Student: My target is the FAD assembly factor SdhE from Alphaproteobacteria, possibly just one domain of it. A methionine on one of its helices lies against several aromatic side chains of my nanobody.

Target: MTVIPDSPDVVLRPKQKAVLFRAMRRTMSEVERIMQRFIAQELVHMDDVACDRFSELLNQSDADLWDWLTGIKTPPVSVNREDLHRLERYRRE

Starting nanobody: QVQLVESGGGLVQAGGSLRLSCAASGFTSSNYDMYWYRQAPGKEREWVAAILSEGDATEYADSVKGRFTISRDNAKNTVYLQMNSLKPEDTAVYYCYVFVSRPYWGQGTQVTVSA

Predicted starting complex, target first:
């Protein structure tokens, strides 16, 4: 039995779709631009563990994300610093 | 080839209504989350609404909640944005978006709301 999606073999897994949804519903332009760049470059390569971590990070408000990415506020200890730095790479480009 | 084509834009007075269409081709749109964005002159694009592949759940930006409704007709492979109670600040080019294996954007349709 061959069960092939109706699109290319790179069809997103459920946890990747969860990341996509959270990334795409931003309302702050600066954060939206970061998310567009992040999604375009990284989403199809993320494993489920990374997807779970990013889904939680992206569930944060745009204001909080922006303040952390720009250094205006120190992120709480519950925020994964490596994941935040991964997003920050797309702020300047 | 994945393609998105928006239509239904135009000039409307404040308080009026428009329905935008996003005709999809090259993929089965019901299998994917579909999004509407808009871009006002001199501003970056901003998210407006989403319809998810699972259960056709919908989400809206706070600025349009209660006025705009996203929906889809799977037989026509088309996503709609019903815009009611339009305001001058809704003036923008409206874009449809999907991520299949990479991002795809439509070319946009202009909505102009006069006072």
């Amino acid at each position: 039995m061959t069960v092939i999606p109706d699109s290319p073999d790179v069809v997103l897994r459920p946890k990747q779709k969860a990341v996509l949804f959270r990334a795409m519903r931003r309302t702050m332009s600066e954060v939206e631009r970061i998310m567009q760049r992040f999604i375009a470059q990284e989403l199809v390569h993320m494993d489920d563990v990374a997807c779970d971590r990013f889904s939680e990070l992206l569930n944060q408000s745009d204001a909080d994300l922006w303040d952390w990415l720009t250094g205006i506020k120190t992120p709480p200890v519950s925020v994964n610093r490596e994941d935040l730095h991964r997003l920050e790479r797309y702020r300047r480009e | 080839q994945v393609q998105l084509v928006e239509s239904g834009g135009g000039l409307v007075q404040a308080g009026g209504s428009l329905r935008l269409s996003c005709a999809a081709s090259g993929f089965t749109s019901s299998n994917y989350d579909m999004y509407w964005y808009r871009q006002a002159p001199g501003k970056e694009r901003e998210w407006v609404a989403a319809i998810l592949s699972e259960g056709d759940a919908t989400e809206y930006a706070d600025s349009v909640k209660g006025r705009f409704t996203i929906s889809r007709d799977n037989a026509k492979n088309t996503v709609y944005l019903q815009m009611n109670s339009l305001k001058p600040e809704d003036t923008a080019v409206y874009y449809c978006y999907v991520f299949v294996s990479r991002p795809y954007w439509g070319q946009g349709t202009q909505v102009t709301v006069s006072a």

How do they fit together?

Tutor: Every structure and outcome here is a prediction, with no measured affinity behind it. Numbering is sequential along each chain, not an antibody scheme. The methionine is target M24, touched by binder Y35, Y37 and Y97. In CDR3, binder F99 rests on a hydrophobic patch of target L12, L20, I39, L43 and V44. From the framework, binder E44 forms a salt bridge with target R33.

Student: The first round mutates the binder with N31Q in CDR1, plus F99V and S101G in CDR3. What happens?

Tutor: It ranks worse than the start, with no reliable pose. Binder N31 had a backbone hydrogen bond to target K17, and S101 touched target V10. Valine probably fills the hydrophobic patch less well than F99, but the mutations aren't tested separately.

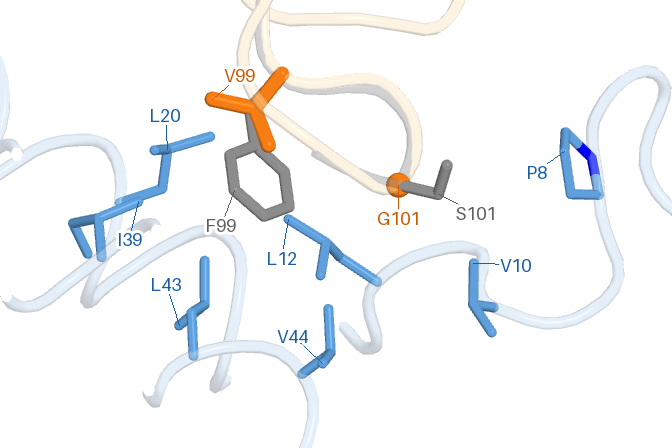
F99V and S101G laid onto the earlier pose near target V10, L20 and I39, with old side chains gray, new ones orange and target residues blue. The close-ups each come from a single predicted structure, whose polar contacts are dashed; the description keeps to bonds found in a majority of the models.

Student: And Y97T with S101A, both in CDR3?

Tutor: The pair underperforms in silico. The original residues touched target M24 and V10, and the variant cannot be placed confidently. Threonine offers methionine much less surface than a ring, which may contribute.

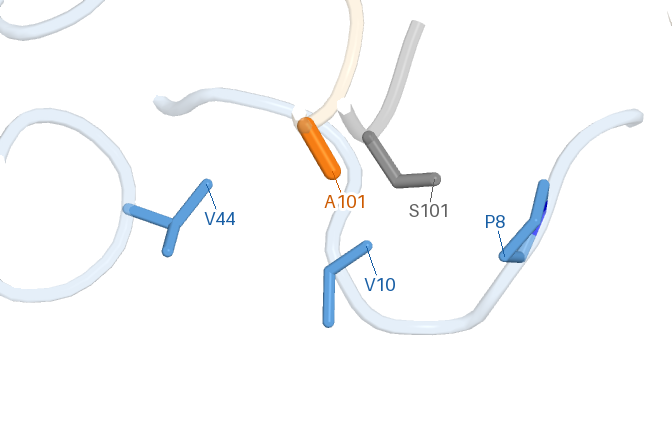
S101A laid onto the earlier pose near target P8, V10 and V44.

Student: What about Y97S alone?

Tutor: It also ranks worse. Replacing the ring against target M24 with a small polar group is enough to leave the pose uncertain, so that packing seems to matter.

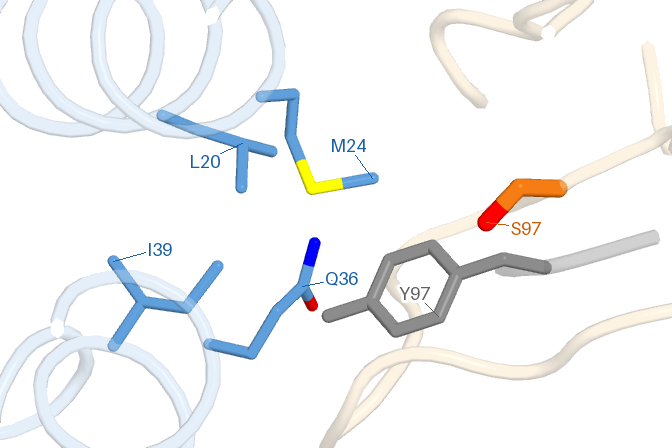
Y97S beside target L20, M24, Q36 and I39.

Student: Suppose we combine Y35D in CDR1, E59T in CDR2 and Y97G.

Tutor: The modelled interface deteriorates, and no dependable pose emerges. Both tyrosines lay against target M24, and binder E59 against target F21. Stripping rings from the methionine is a plausible cause, though the blame can't be divided.

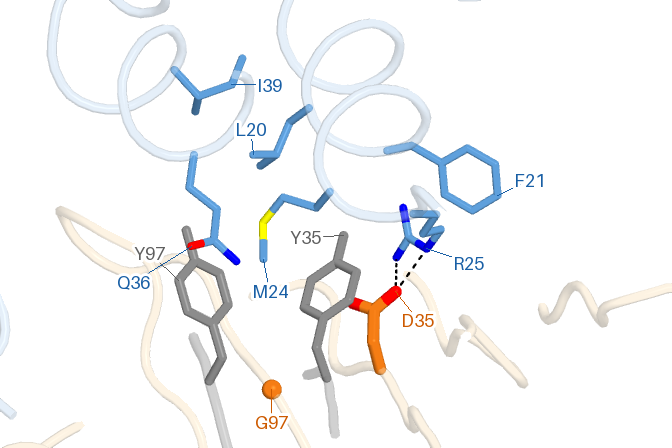
Y35D and Y97G near target F21, M24 and R25.

Student: How does the binder's S29V, in CDR1, fare?

Tutor: It ranks about level. Neither side chain makes lasting contact with the target, so the start remains the working design.

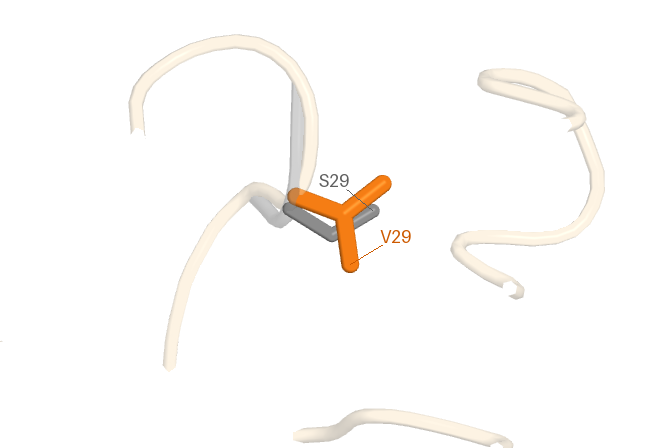
S29V, with no target residue close enough to draw.

Student: Next come G26Q and Y32H in CDR1, with G55L in CDR2.

Tutor: This ranks far better and becomes the working design. Binder Y32 only grazed target D6 and V11, whereas H32 hydrogen-bonds to target D9 and sits against V11. Binder T28 gains a backbone hydrogen bond to D9, and N31 now meets V11. The smaller, polar ring may let CDR1 settle onto this target loop. Binder Q26 and L55 make no stable contact, but indirect help from them can't be excluded.

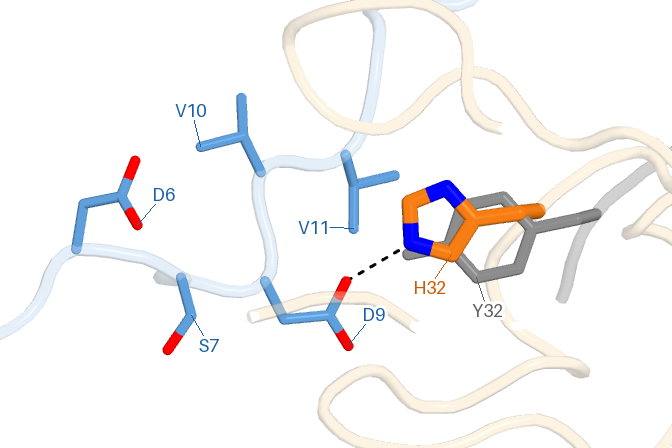
Y32H beside target D6, D9 and V11.

Student: On that design, what do Y35F, F99K and S101G do?

Tutor: They underperform in silico by a wide margin, leaving no trustworthy pose. Binder Y35 covered target L20 and M24, and S101 touched target V10. Lysine brings a charge to the hydrophobic patch under F99, a likely cost, though not one shown in isolation.

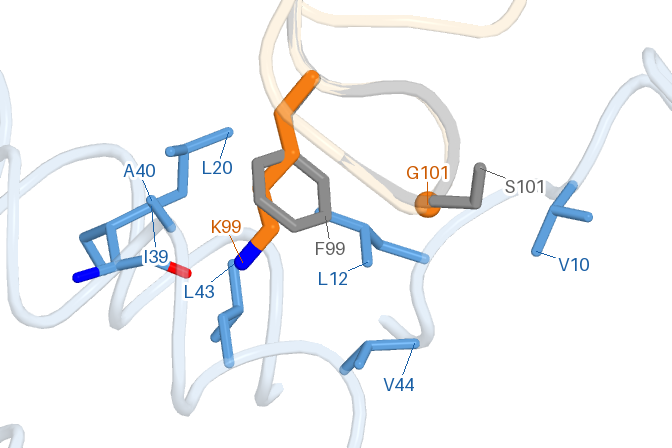
F99K and S101G laid onto the earlier pose near target V10, L20, I39 and L43.

Student: And S53E, in CDR2?

Tutor: It ranks worse. The serine's hydrogen bond to target K17 becomes a salt bridge, which looks attractive, so the contacts don't explain the loss. Perhaps pairing the charges fails to repay the cost of removing water from them.

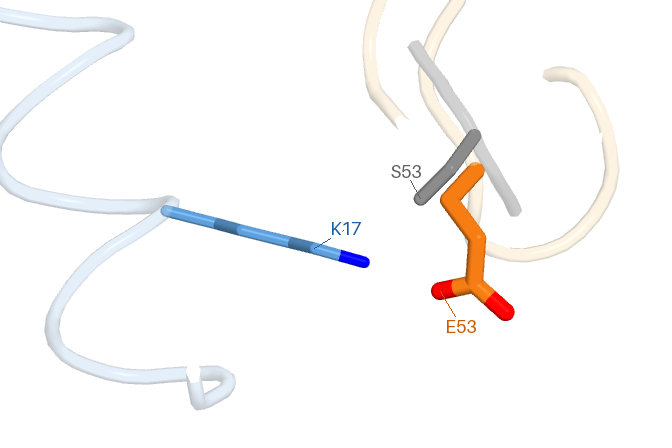
S53E beside target K17.

Student: What does N31Y do?

Tutor: The ranking is essentially unchanged. Tyrosine keeps the contact with target V11 and the bond to target K17, which uses the backbone and so needs no particular side chain. Binder H32 loses its hydrogen bond to target D9, and we keep N31.

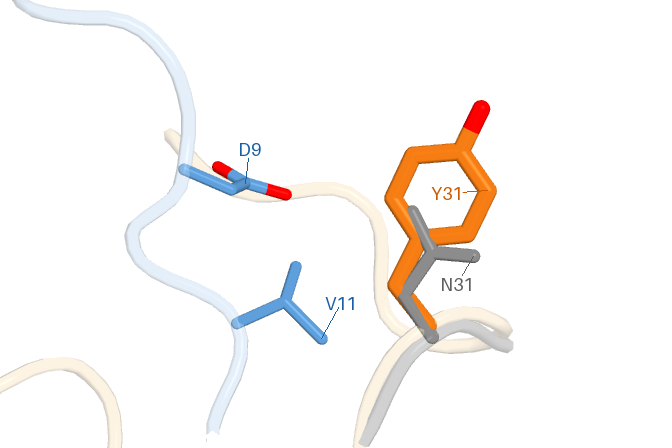
N31Y beside target D9 and V11.

Student: Then N31A together with F99L?

Tutor: The modelled interface deteriorates sharply, and the pose becomes uncertain. Alanine has less to offer target V11. Leucine is hydrophobic, but may not span target L12, L20, I39 and L43 as the ring did. Either could be responsible.

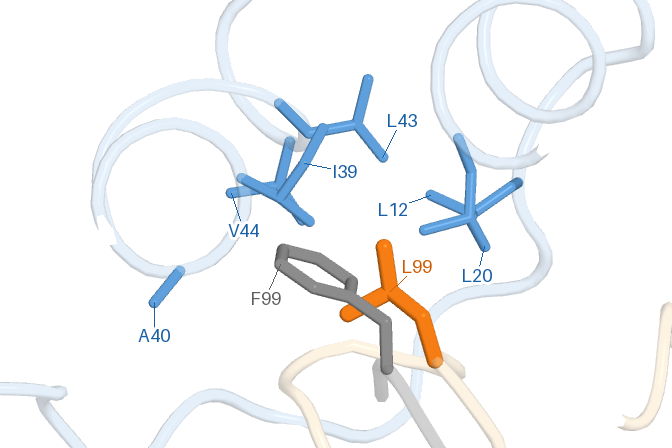
F99L among target L12, L20, I39 and L43.

Student: How about D33E in CDR1, with F99Y and S101R?

Tutor: That combination ranks worse. Binder E33 lies against target K17, which D33 only brushed. Binder Y99 keeps the patch and hydrogen-bonds to the backbone of target I39 and V44, while R101 reaches V44 as well as target V10. Binder Y35 also picks up target F21. These added contacts don't account for the result.

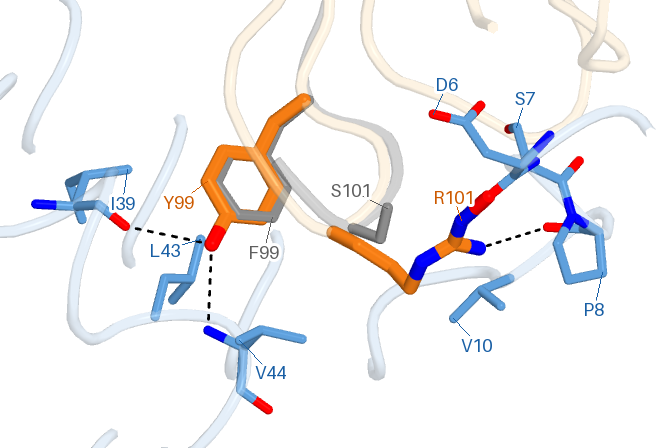
F99Y and S101R near target V10, I39, L43 and V44.

Student: What happens with Y97F?

Tutor: It outperforms the working design in silico and replaces it. The ring still lies on target M24, and binder V100 gains contact with target V10. Only a hydroxyl is removed, so I infer that this largely nonpolar spot suits a plain aromatic ring.

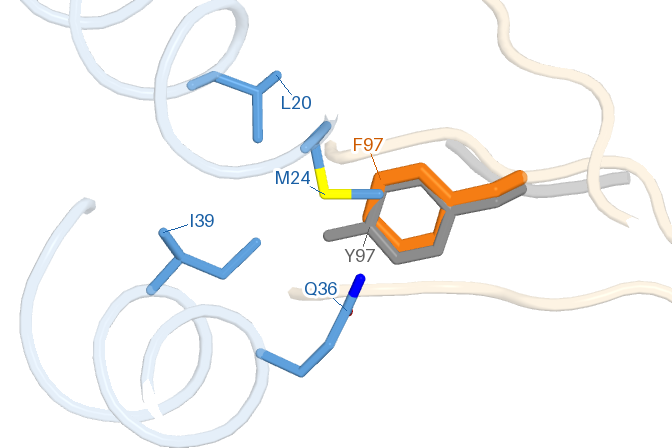
Y97F beside target L20, M24, Q36 and I39.

Student: And Y35I?

Tutor: It ranks worse. Isoleucine still reaches target M24 but loses target L20, and binder Y37 loses its hydrogen bond to target Q36. The shorter, branched side chain apparently can't cover the same stretch of helix.

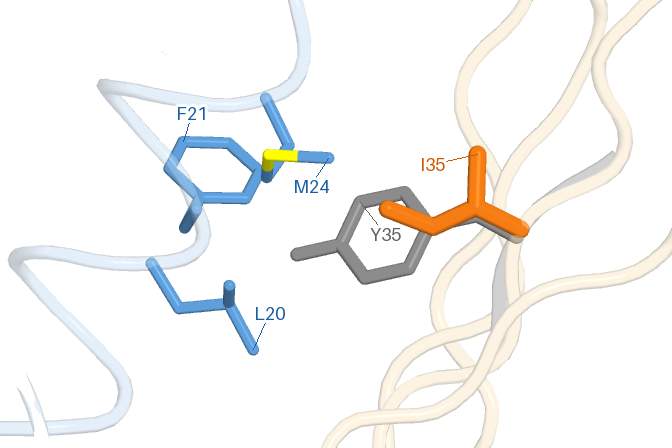
Y35I near target L20, F21 and M24.

Student: Now M34I in CDR1 and V100T in CDR3.

Tutor: The modelled interface improves, and both carry forward. Binder position 34 has no persistent target contact either way. Binder V100 rested on target D9 and V10, while T100 only skims them and target L12, and binder S101 gains contact with V10. That small shift gives no clear reason for the improvement.

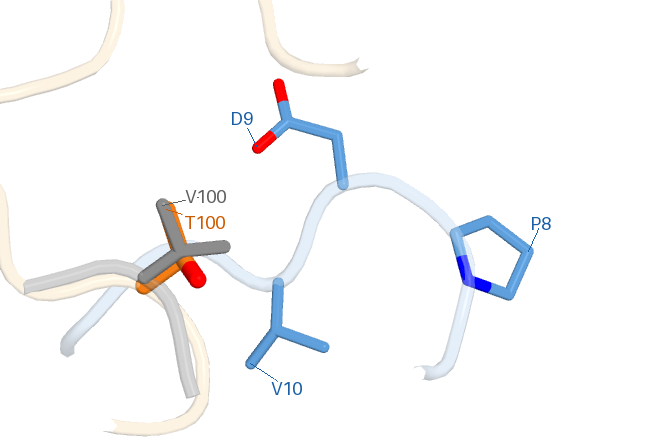
V100T near target P8, D9 and V10.

Student: What follows from T100P with S101P?

Tutor: The variant ranks far worse and has no convincing pose. Consecutive prolines restrict the backbone and remove its hydrogen-bond donors, which could keep CDR3 from lying along target V10 as before.

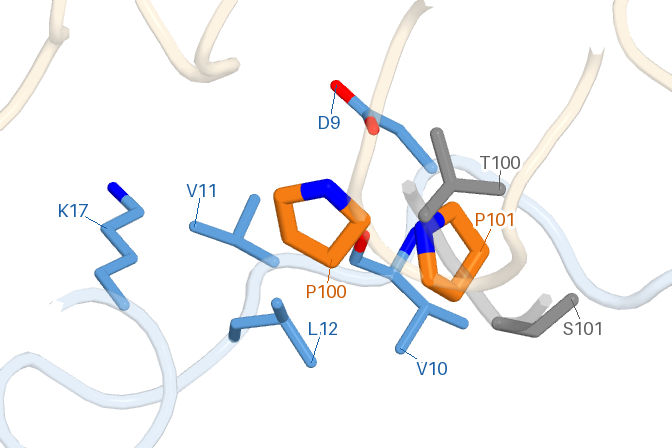
T100P and S101P laid onto the earlier pose near target D9, V10 and L12.

Student: And F97L?

Tutor: It underperforms heavily in silico. Leucine scarcely reaches target M24. Binder Y37 loses its bond to target Q36, and binder T28 and H32 lose their backbone bond and packing, respectively, with target D9. Taken with the other variants here, this suggests that the position needs a ring, and that hydrophobicity alone won't do.

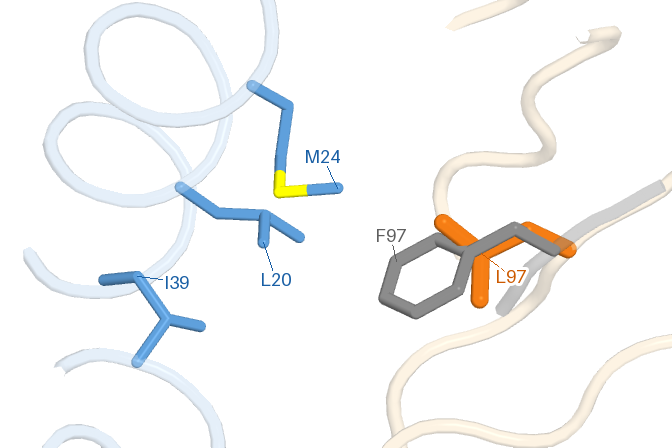
F97L near target L20, M24 and I39.

Student: What about S53D with P103F in CDR3?

Tutor: The modelled interface deteriorates greatly. Binder D53 trades serine's hydrogen bond for a salt bridge with target K17. Binder P103 touched target A40, and F103 reaches target M24, Q36 and I39 too. Yet the same contacts with D9 and Q36 disappear as in the previous round. The bulky ring may shift the binder, although an acid at 53 has already cost something alone.

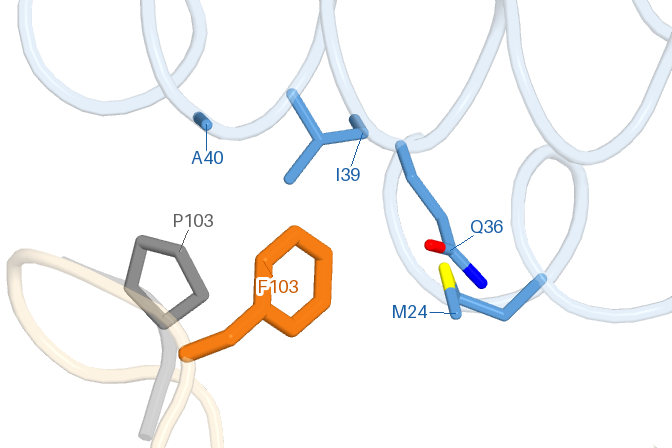
P103F among target M24, Q36, I39 and A40.

Student: And Y35E?

Tutor: It ranks far worse. Glutamate leaves target L20 and M24 for a salt bridge with target R25. Binder D33 also pairs with target K17, but binder N31 loses target V11 and K17, and H32 no longer packs against target D9. The charge pairs seem a poor exchange for the lost packing.

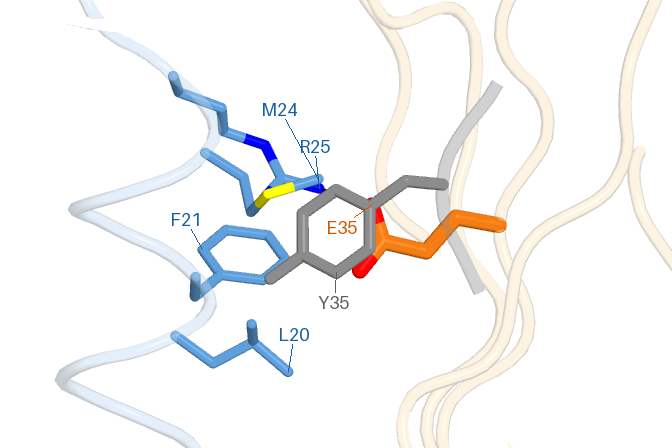
Y35E near target L20, M24 and R25.

Student: Which design comes out best overall?

Tutor: The one carrying G26Q, Y32H, M34I, G55L, Y97F and V100T. It ranks far better than the start, and its interface is predicted with confidence.

Final nanobody: QVQLVESGGGLVQAGGSLRLSCAASQFTSSNHDIYWYRQAPGKEREWVAAILSELDATEYADSVKGRFTISRDNAKNTVYLQMNSLKPEDTAVYYCFVFTSRPYWGQGTQVTVSA

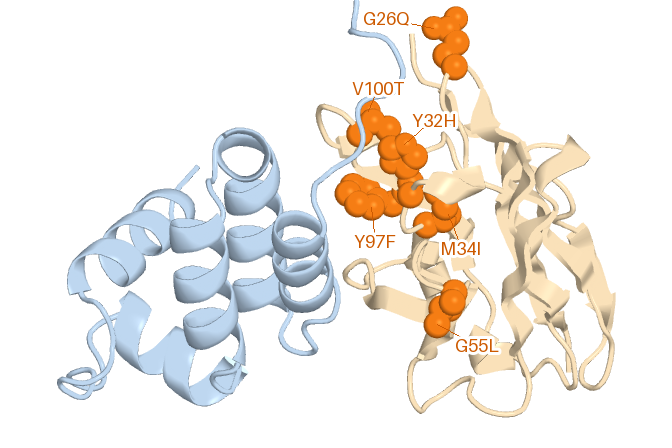
The final complex, with the target pale blue, the binder pale orange and side chains that differ from the start as orange spheres.

Student: So what does this target want from a binder?

Tutor: The predictions favor aromatic rings around target M24: phenylalanine at binder 97, tyrosine at 35, and the untested Y37, which also bonds to target Q36. They favor keeping binder F99 on target L12, L20, I39 and L43, though it is only ever changed alongside other residues. At the edge, they favor CDR1 lying against target D9 and V11, as it does with H32, and a small, neutral serine at binder 53 facing target K17.

They disfavor small or aliphatic replacements at binder 35 and 97, acids at 35 and 53, and paired prolines at 100 and 101. Extra contacts and salt bridges are no guarantee of better predicted binding, especially when they displace existing packing.